Q: A phenylalanine sits in one of the target's loops, between a methionine and a tyrosine. The target is a DUF4367 domain-containing protein from Eubacteriales, possibly just one domain of it, and the binder is a 91-residue minibinder.

Target: MVLMTTLSLPIALAQQGTAIGLPSPIFEATAEEAAKASGTFGAKLPEGAMDISYSYIKGKDRPVIFQVIFTWEEAKCSIRVFKGTQIEDLSGMFYPWAYDEEITIGVYPSHVMYNEGEVGVVIWYDEHNELVYNASIEGDVTLEKLMDLAIVNTK

Starting binder: GKVLDWTENSEKKIEEIIEKLRESYRKNPKNKKDLKIGAVILAYWKNYKKGKLVRLKLELDGKILTIYTDLGQEIIFELSEEGLKIFKKVL

Co-folded model of the target and the binder:
Amino acid sequence: MVLMTTLSLPIALAQQGTAIGLPSPIFEATAEEAAKASGTFGAKLPEGAMDISYSYIKGKDRPVIFQVIFTWEEAKCSIRVFKGTQIEDLSGMFYPWAYDEEITIGVYPSHVMYNEGEVGVVIWYDEHNELVYNASIEGDVTLEKLMDLAIVNTK
Amino acid sequence: GKVLDWTENSEKKIEEIIEKLRESYRKNPKNKKDLKIGAVILAYWKNYKKGKLVRLKLELDGKILTIYTDLGQEIIFELSEEGLKIFKKVL
């Protein structure tokens, strides 16, 4: 298993995508503006979330993505929400994963991928509302923390 | 710095980078960082080939390597001295 330490991994929050002269795909927003732009209900945050910022992401031939970035449990976290009809990974966190399993969270089909203590992503699909969620943790990630982010955002 | 826009025509350069990073570690185990960077680059390349990414760019500025994606990430690595030599040769 190839593991990356969080000190050597990218910091997504520090990135705005404009350094190379191209327009950033990320639009800073309020929670309400991002939810409206994406056609979603946004996301709920766990108790203790700090340094909260909202945005939406526009790209070619895909839905507009609601994004919230925050610090929680001393790790950098994000939750992305977009319209869809199946599990889809638009987290932007593409790493070689030590843990990579399809599971069910409550009634939701889900996919969990993480390198413990470094980075992780949980994806779940709300079939009723046709919404796809991608929650990410960069830092001291555990399965329990990923599940907590999902549980806050499920019925 | 130097820029490589990842396209299907970039496959040989990307594969060369990955293999040279693996070789850096094989020659000197202190270069474990190079192996890790290569594994991440491969993961992003695979997702580009799968169509999960439409735009993928590498930029080298000094010893800082950045991967830009159309999903809003800028993934930043500080290269080792050997890693820097590898990227300067290919980019």
């Amino acid at each position: 298993m190839v593991l990356m330490t969080t000190l050597s991994l990218p910091i997504a929050l520090a990135q705005q995508g404009t350094a190379i002269g191209l327009p950033s795909p990320i639009f800073e927003a309020t929670a309400e503006e991002a939810a409206k732009a994406s056609g979603t209900f946004g996301a709920k945050l766990p108790e203790g979330a700090m340094d909260i910022s909202y945005s939406y992401i526009k790209g070619k031939d895909r839905p507009v993505i609601f994004q919230v970035i925050f610090t929680w449990e001393e790790a950098k976290c994000s939750i992305r929400v977009f319209k869809g009809t199946q599990i889809e990974d638009l987290s932007g966190m593409f790493y070689p994963w030590a843990y990579d399993e399809e599971i069910t969270i409550g009634v939701y089909p889900s996919h969990v991928m993480y390198n413990e203590g470094e980075v992780g992503v949980v994806i779940w699909y709300d079939e009723h509302n046709e919404l796809v969620y991608n929650a990410s943790i960069e830092g001291d990630v555990t399965l329990e923390k990923l599940m907590d982010l999902a549980i806050v955002n499920t019925k | 710095g130097k820029v490589l826009d990842w396209t299907e025509n970039s496959e040989k350069k990307i594969e060369e980078i990955i293999e040279k990073l693996r070789e850096s570690y094989r020659k000197n185990p202190k270069n474990k960082k190079d192996l890790k960077i290569g594994a991440v680059i491969l993961a992003y390349w695979k997702n580009y080939k799968k169509g999960k990414l439409v735009r993928l760019k590498l930029e080298l500025d000094g010893k800082i390597l950045t991967i830009y994606t159309d999903l809003g990430q800028e993934i930043i690595f500080e290269l080792s001295e050997e890693g820097l030599k590898i990227f300067k040769k290919v980019l």

How do they meet?

A: That phenylalanine is the target's Phe94. The binder's second helix lies against it and its neighbours, while the binder's strands and loops reach the target's Ile20, Leu22, Arg62 and Arg80. All structures and binding effects here are computed, not measured.

Q: Which way does affinity move with Tyr44Val, in the binder's second helix?

A: Sharply downward, in the prediction. Tyr44 packs on the target's Gly92 and Phe94 and hydrogen-bonds to their backbone. With valine, no reliable pose emerges, probably because it is too short to reach the loop and has no polar group to offer.

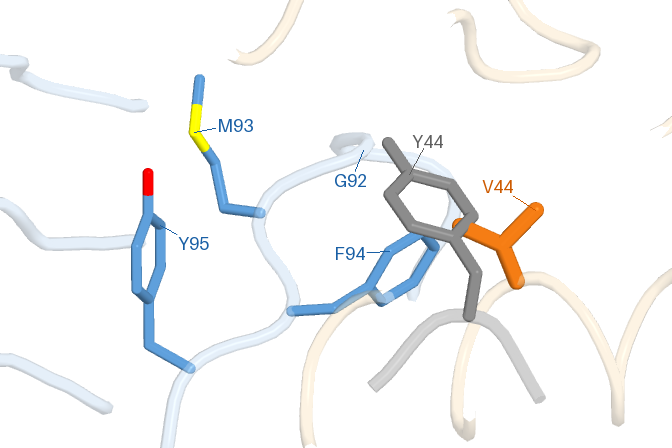
Tyr44Val beside the target's Gly92 and Phe94, with the old side chain gray, the new one orange and target residues blue. Only one of the repeated predictions is pictured each time, with dashes for its possible hydrogen bonds; the discussion ignores those that don't recur across predictions.

Q: Does Ala43Leu, one position earlier, make a weaker binder?

A: Yes, it is predicted to be weaker. Ala43 rests against the target's Tyr95, and the leucine variant cannot be placed with confidence. The likely reason is that a methyl group fits where a larger side chain crowds the ring.

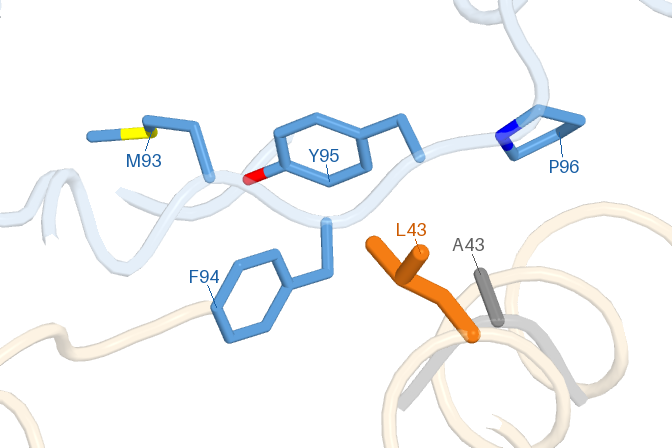
Ala43Leu laid onto the earlier pose, near the target's Phe94, Tyr95 and Pro96.

Q: Do Asp70Trp, Gln73Ala and Glu74Leu together make the association less stable?

A: Yes, much less stable as modelled. The binder's Asp70, in a loop, forms a salt bridge with the target's Arg62. In the fourth strand, Gln73 hydrogen-bonds to the backbone of the target's Ser91 and packs on Gly92, while Glu74 only grazes the target's Pro10. The variant has no dependable pose. Losing those polar links is a plausible cause, but no single replacement can be blamed.

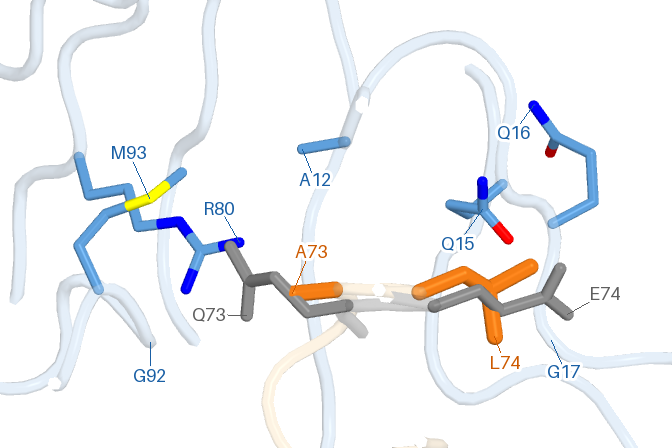
Glu74Leu and Gln73Ala laid onto the earlier pose, near the target's Ala12, Arg80 and Gly92.

Q: Is Gln73Asn likely to gain or lose affinity?

A: It is predicted to gain. The pose shifts, and asparagine keeps the bond to the target's Ser91 backbone and the packing on Gly92 while adding a hydrogen bond to Arg80. The shorter amide seems better placed to serve both partners. This variant becomes the current lead.

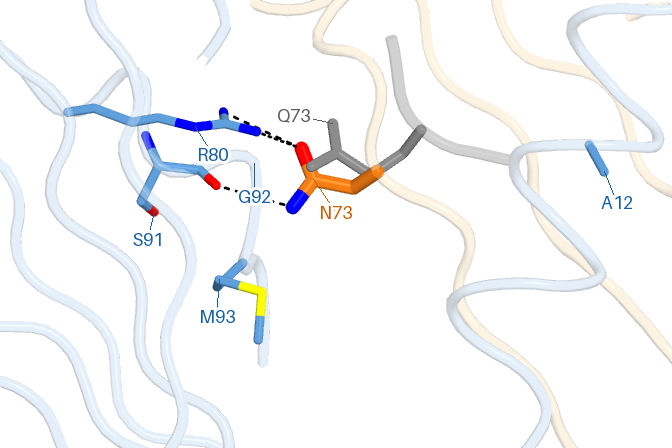
Gln73Asn with the target's Arg80, Ser91 and Gly92.

Q: Where does Leu71Tyr, in the loop before that strand, take affinity?

A: Nowhere; the computed affinity stays put. Like leucine, tyrosine packs on the target's Arg62, Leu90, Gly92 and Phe94, and its backbone bonds to Arg80. As the pose adjusts, the binder's Arg55 gains packing on the target's Pro23, and the binder's Lys52 loses a hydrogen bond to the target's Asp89 backbone. The ring appears to be tolerated without advantage, so leucine stays.

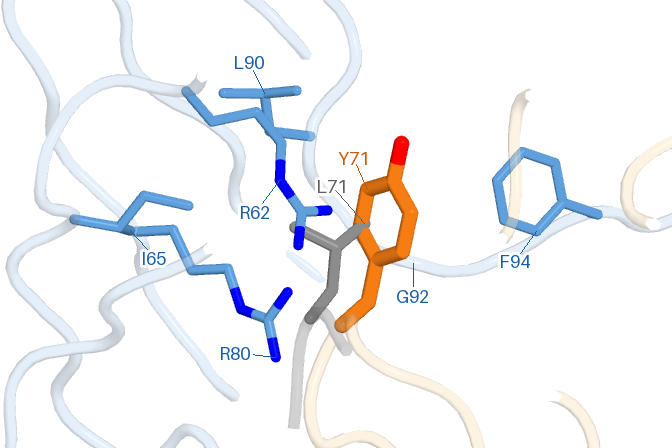
Leu71Tyr among the target's Arg62, Arg80, Leu90 and Phe94.

Q: Is the binder weaker with Glu74Leu alone?

A: Not weaker, just about equivalent in the prediction. Glutamate skims the target's Pro10, and leucine, in a shifted pose, skims Ala12, Leu13 and Gly17. The binder's Tyr44 also picks up the target's Met93. Position 74 looks peripheral, which suggests that the earlier triple variant suffered from its changes at 70 or 73. Glutamate is kept.

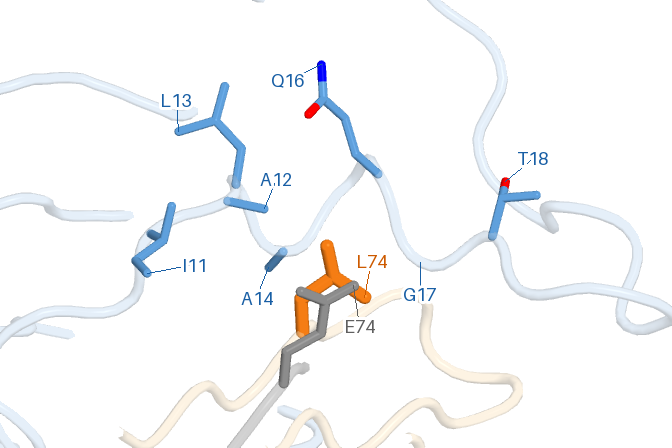
Glu74Leu near the target's Ala12, Leu13 and Gly17.

Q: Does Ala39Val, in the second helix, destabilize the complex?

A: Yes, the predicted association is far less stable. Ala39 hardly touches the target's Pro96, yet valine leaves no trustworthy pose. So faint a contact does not explain the loss, though a beta-branched side chain might crowd the site or disturb the helix.

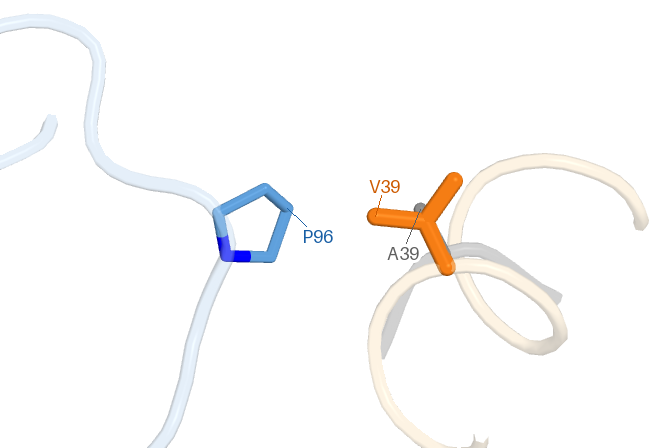
Ala39Val laid onto the earlier pose, beside the target's Pro96.

Q: Should Tyr44Phe, Lys52Ala and Ile76Phe together gain or lose affinity?

A: They are expected to lose a great deal. Phenylalanine at 44 lacks the hydroxyl that bonds to the target's Gly92 and Phe94 backbone. Alanine removes the long side chain of the binder's loop residue Lys52, which bonds to the target's Asp89 backbone and packs on Phe94. Ile76, in the binder's fourth strand, has no steady contact in the current lead. The variant finds no convincing pose, and the replacements' effects cannot be separated.

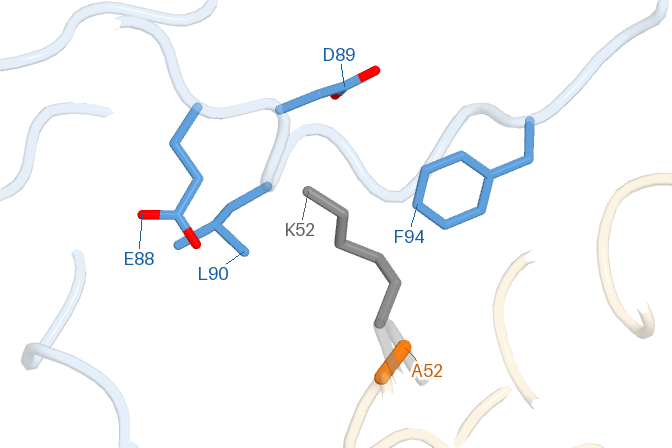
Lys52Ala laid onto the earlier pose, near the target's Asp89 and Phe94.

Q: Which direction does affinity take with Asn73Tyr?

A: Steeply downward, by the prediction. Asn73 links the target's Arg80 and Ser91 while lying against Gly92, and with tyrosine the binder's placement becomes uncertain. A bulky ring probably cannot fit there or reproduce the bonding of an amide.

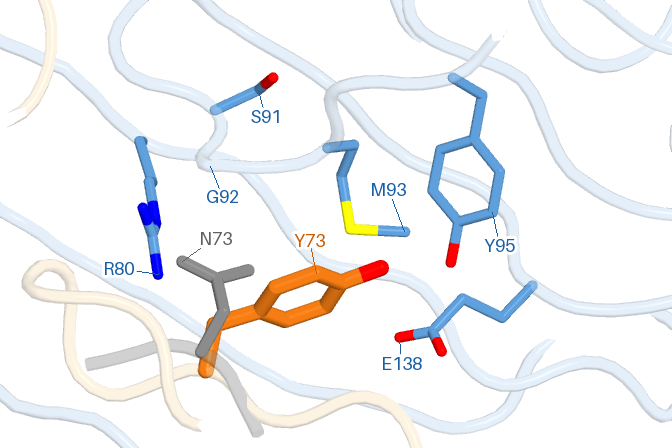
Asn73Tyr laid onto the earlier pose, near the target's Arg80, Ser91 and Gly92.

Q: Does Leu71Glu weaken the binder?

A: Yes, it is computed to be far weaker. Leu71 nestles among the target's Arg62, Leu90, Gly92 and Phe94, and glutamate yields no settled pose. Despite the nearby arginines, this spot seems to need a largely nonpolar surface, which leucine and tyrosine both supply.

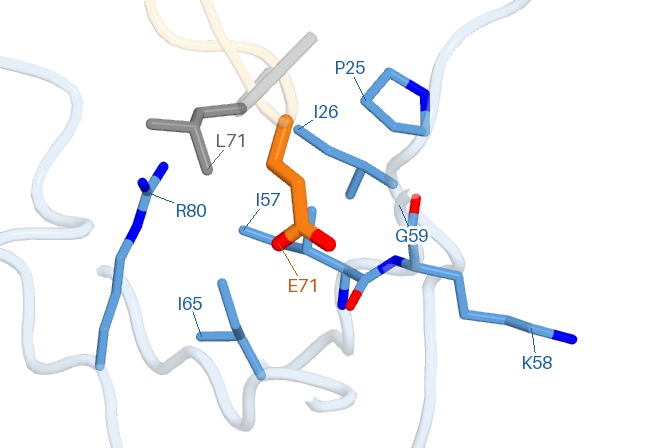
Leu71Glu laid onto the earlier pose, near the target's Ile26, Ile65 and Arg80.

Q: Is the association less stable with Tyr68Phe, in the third strand?

A: No, modelled stability is about the same. In the current lead, tyrosine brushes the target's Leu22, whereas phenylalanine packs on Ala19. The hydroxyl appears to contribute little here, and the replacement is not carried forward.

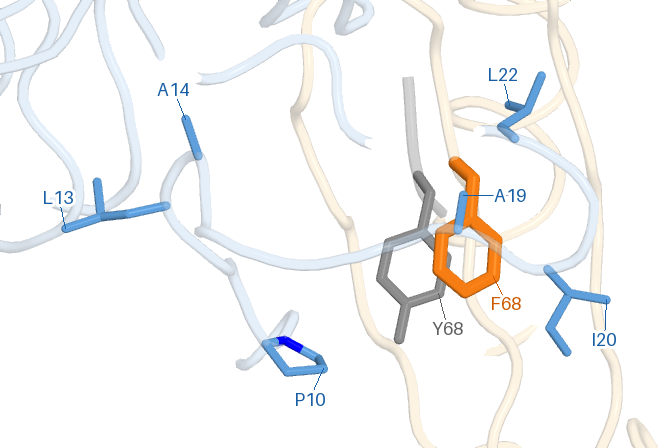
Tyr68Phe near the target's Ala19, Ile20 and Leu22.

Q: Is a variant with Asp5Ser, Tyr44Arg and Lys57Leu likely to gain or lose?

A: It is predicted to lose affinity. Position 5, in the binder's first strand, makes no steady contact either way. In a shifted pose, Arg44 still packs on the target's Phe94 and bonds to its backbone, but the bond to Gly92 is gone. In the binder's second strand, Lys57 bonds to the target's Ile20 backbone and packs on Ile20 and Leu22, while leucine keeps only Leu22. Either loss could matter.

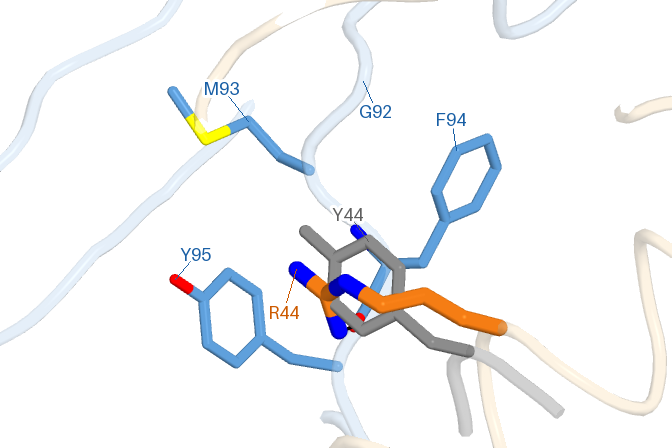
Tyr44Arg against the target's Gly92, Met93 and Phe94.

Q: How does affinity move with Lys57Ile?

A: Upward, in the prediction. Isoleucine also keeps only the packing on the target's Leu22. The pose shifts, the binder's Lys52 and Leu71 both leave the target's Phe94, and Lys52 loses its bond to the target's Asp89. These contacts do not explain a gain, although isoleucine generally suits a strand and a nonpolar neighbour. This variant is now the current lead.

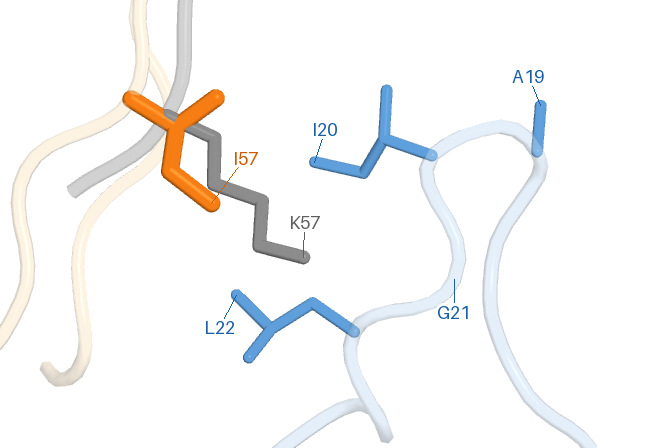
Lys57Ile beside the target's Ile20, Gly21 and Leu22.

Q: Does Thr7Arg, in a loop near the binder's start, make it weaker?

A: No, predicted binding is equivalent. Threonine has no lasting contact, and arginine only just reaches the target's Ile20. In the shifted pose, the binder's Trp6 takes up the target's Leu22 as the binder's Arg55 and Ile57 let go of it. The binder's Ala43 meets the target's Phe94, and its Lys52 regains the bond to the target's Asp89. These exchanges seem to cancel, and the current lead stands.

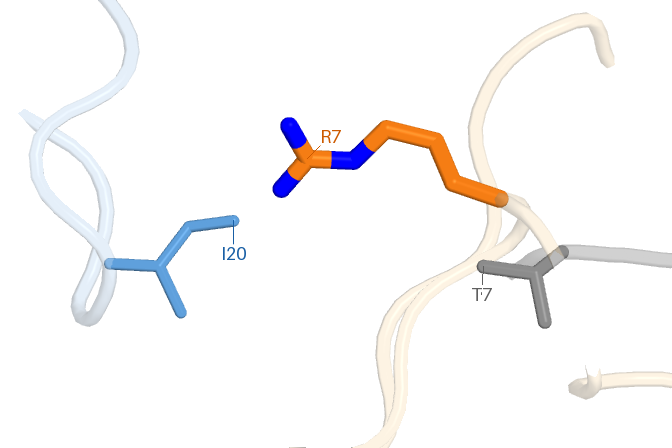
Thr7Arg near the target's Ile20, with the earlier binder laid onto the new pose.

Q: Does Thr7Arg combined with Arg55Ala and Leu56Ala make the association less stable?

A: No, it is predicted to become more stable. The pose moves, and Arg7 now hydrogen-bonds to the target's Gly21 backbone. The binder's loop residue 55 still packs on the target's Leu22 as alanine, strand residue 56 has no steady contact before or after, and Lys52 returns to the target's Phe94. Since Thr7Arg alone changes little, the gain seems to need one or both alanines, perhaps because they let the surfaces settle closer. All three replacements enter the current lead.

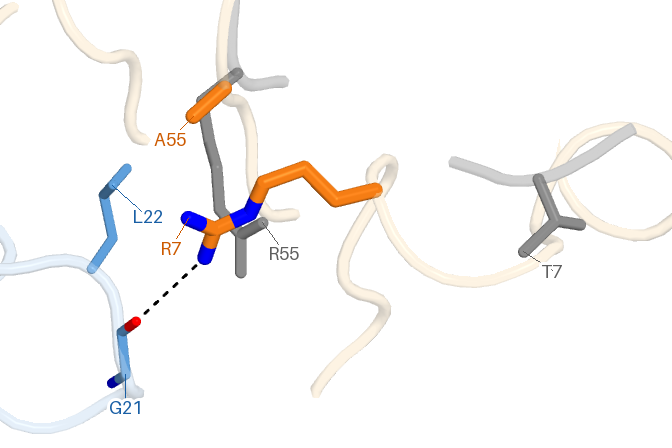
Arg55Ala and Thr7Arg with the target's Gly21 and Leu22.

Q: Is Lys36Ile, in the second helix, likely to gain or lose affinity?

A: Likely neither; predicted affinity holds. Lysine packs on the target's Met1 and Leu3, while isoleucine lightly touches Leu3, Thr5 and Leu7. With the pose shifted, the binder's Lys52 trades its backbone bond to the target's Arg62 for a bond to the Asp89 backbone. Extra hydrophobicity seems to bring nothing here, so lysine remains.

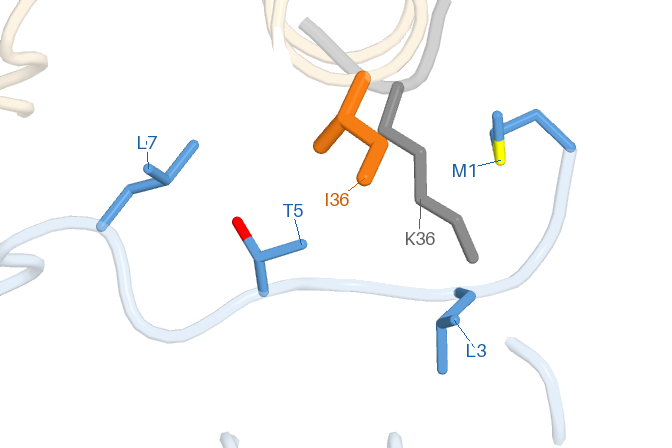
Lys36Ile near the target's Met1, Leu3, Thr5 and Leu7.

Q: Which design is best overall?

A: The one carrying Thr7Arg, Arg55Ala, Leu56Ala, Lys57Ile and Gln73Asn. It is predicted to bind far better than the start, with a confidently modelled interface.

Final binder: GKVLDWRENSEKKIEEIIEKLRESYRKNPKNKKDLKIGAVILAYWKNYKKGKLVAAILELDGKILTIYTDLGNEIIFELSEEGLKIFKKVL

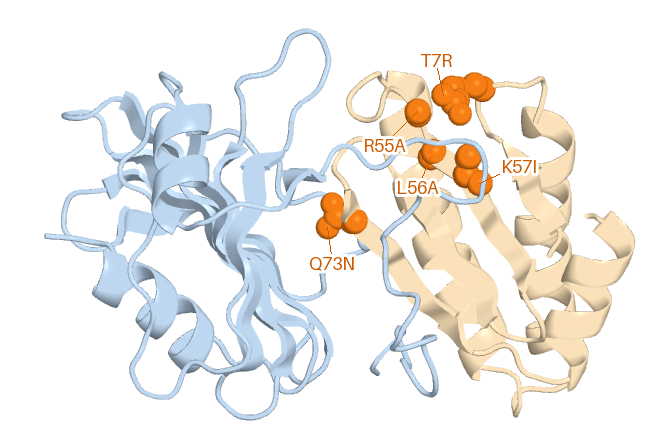
The whole final complex, with the target pale blue, the binder pale orange and the side chains that differ from the start as orange spheres.

Q: What does this target want from a binder?

A: The predictions favor a close fit along the target's loop from Leu90 to Pro96. On the binder, that means tyrosine at 44 for packing and backbone hydrogen bonds, small alanines at 39 and 43, and leucine or tyrosine at 71. Asparagine is preferred at 73, joining the target's Arg80 and Ser91. The binder's Asp70 pairs with the target's Arg62, though its value is never tested alone.

Against the target's Gly21 and Leu22, the predictions favor isoleucine at binder position 57, and arginine at 7 together with alanines at 55 and 56. Binder positions 36, 68 and 74 tolerate the replacements tried. The changes to avoid are added bulk at 39, 43 or 73, a short nonpolar side chain at 44, and a negative charge at 71.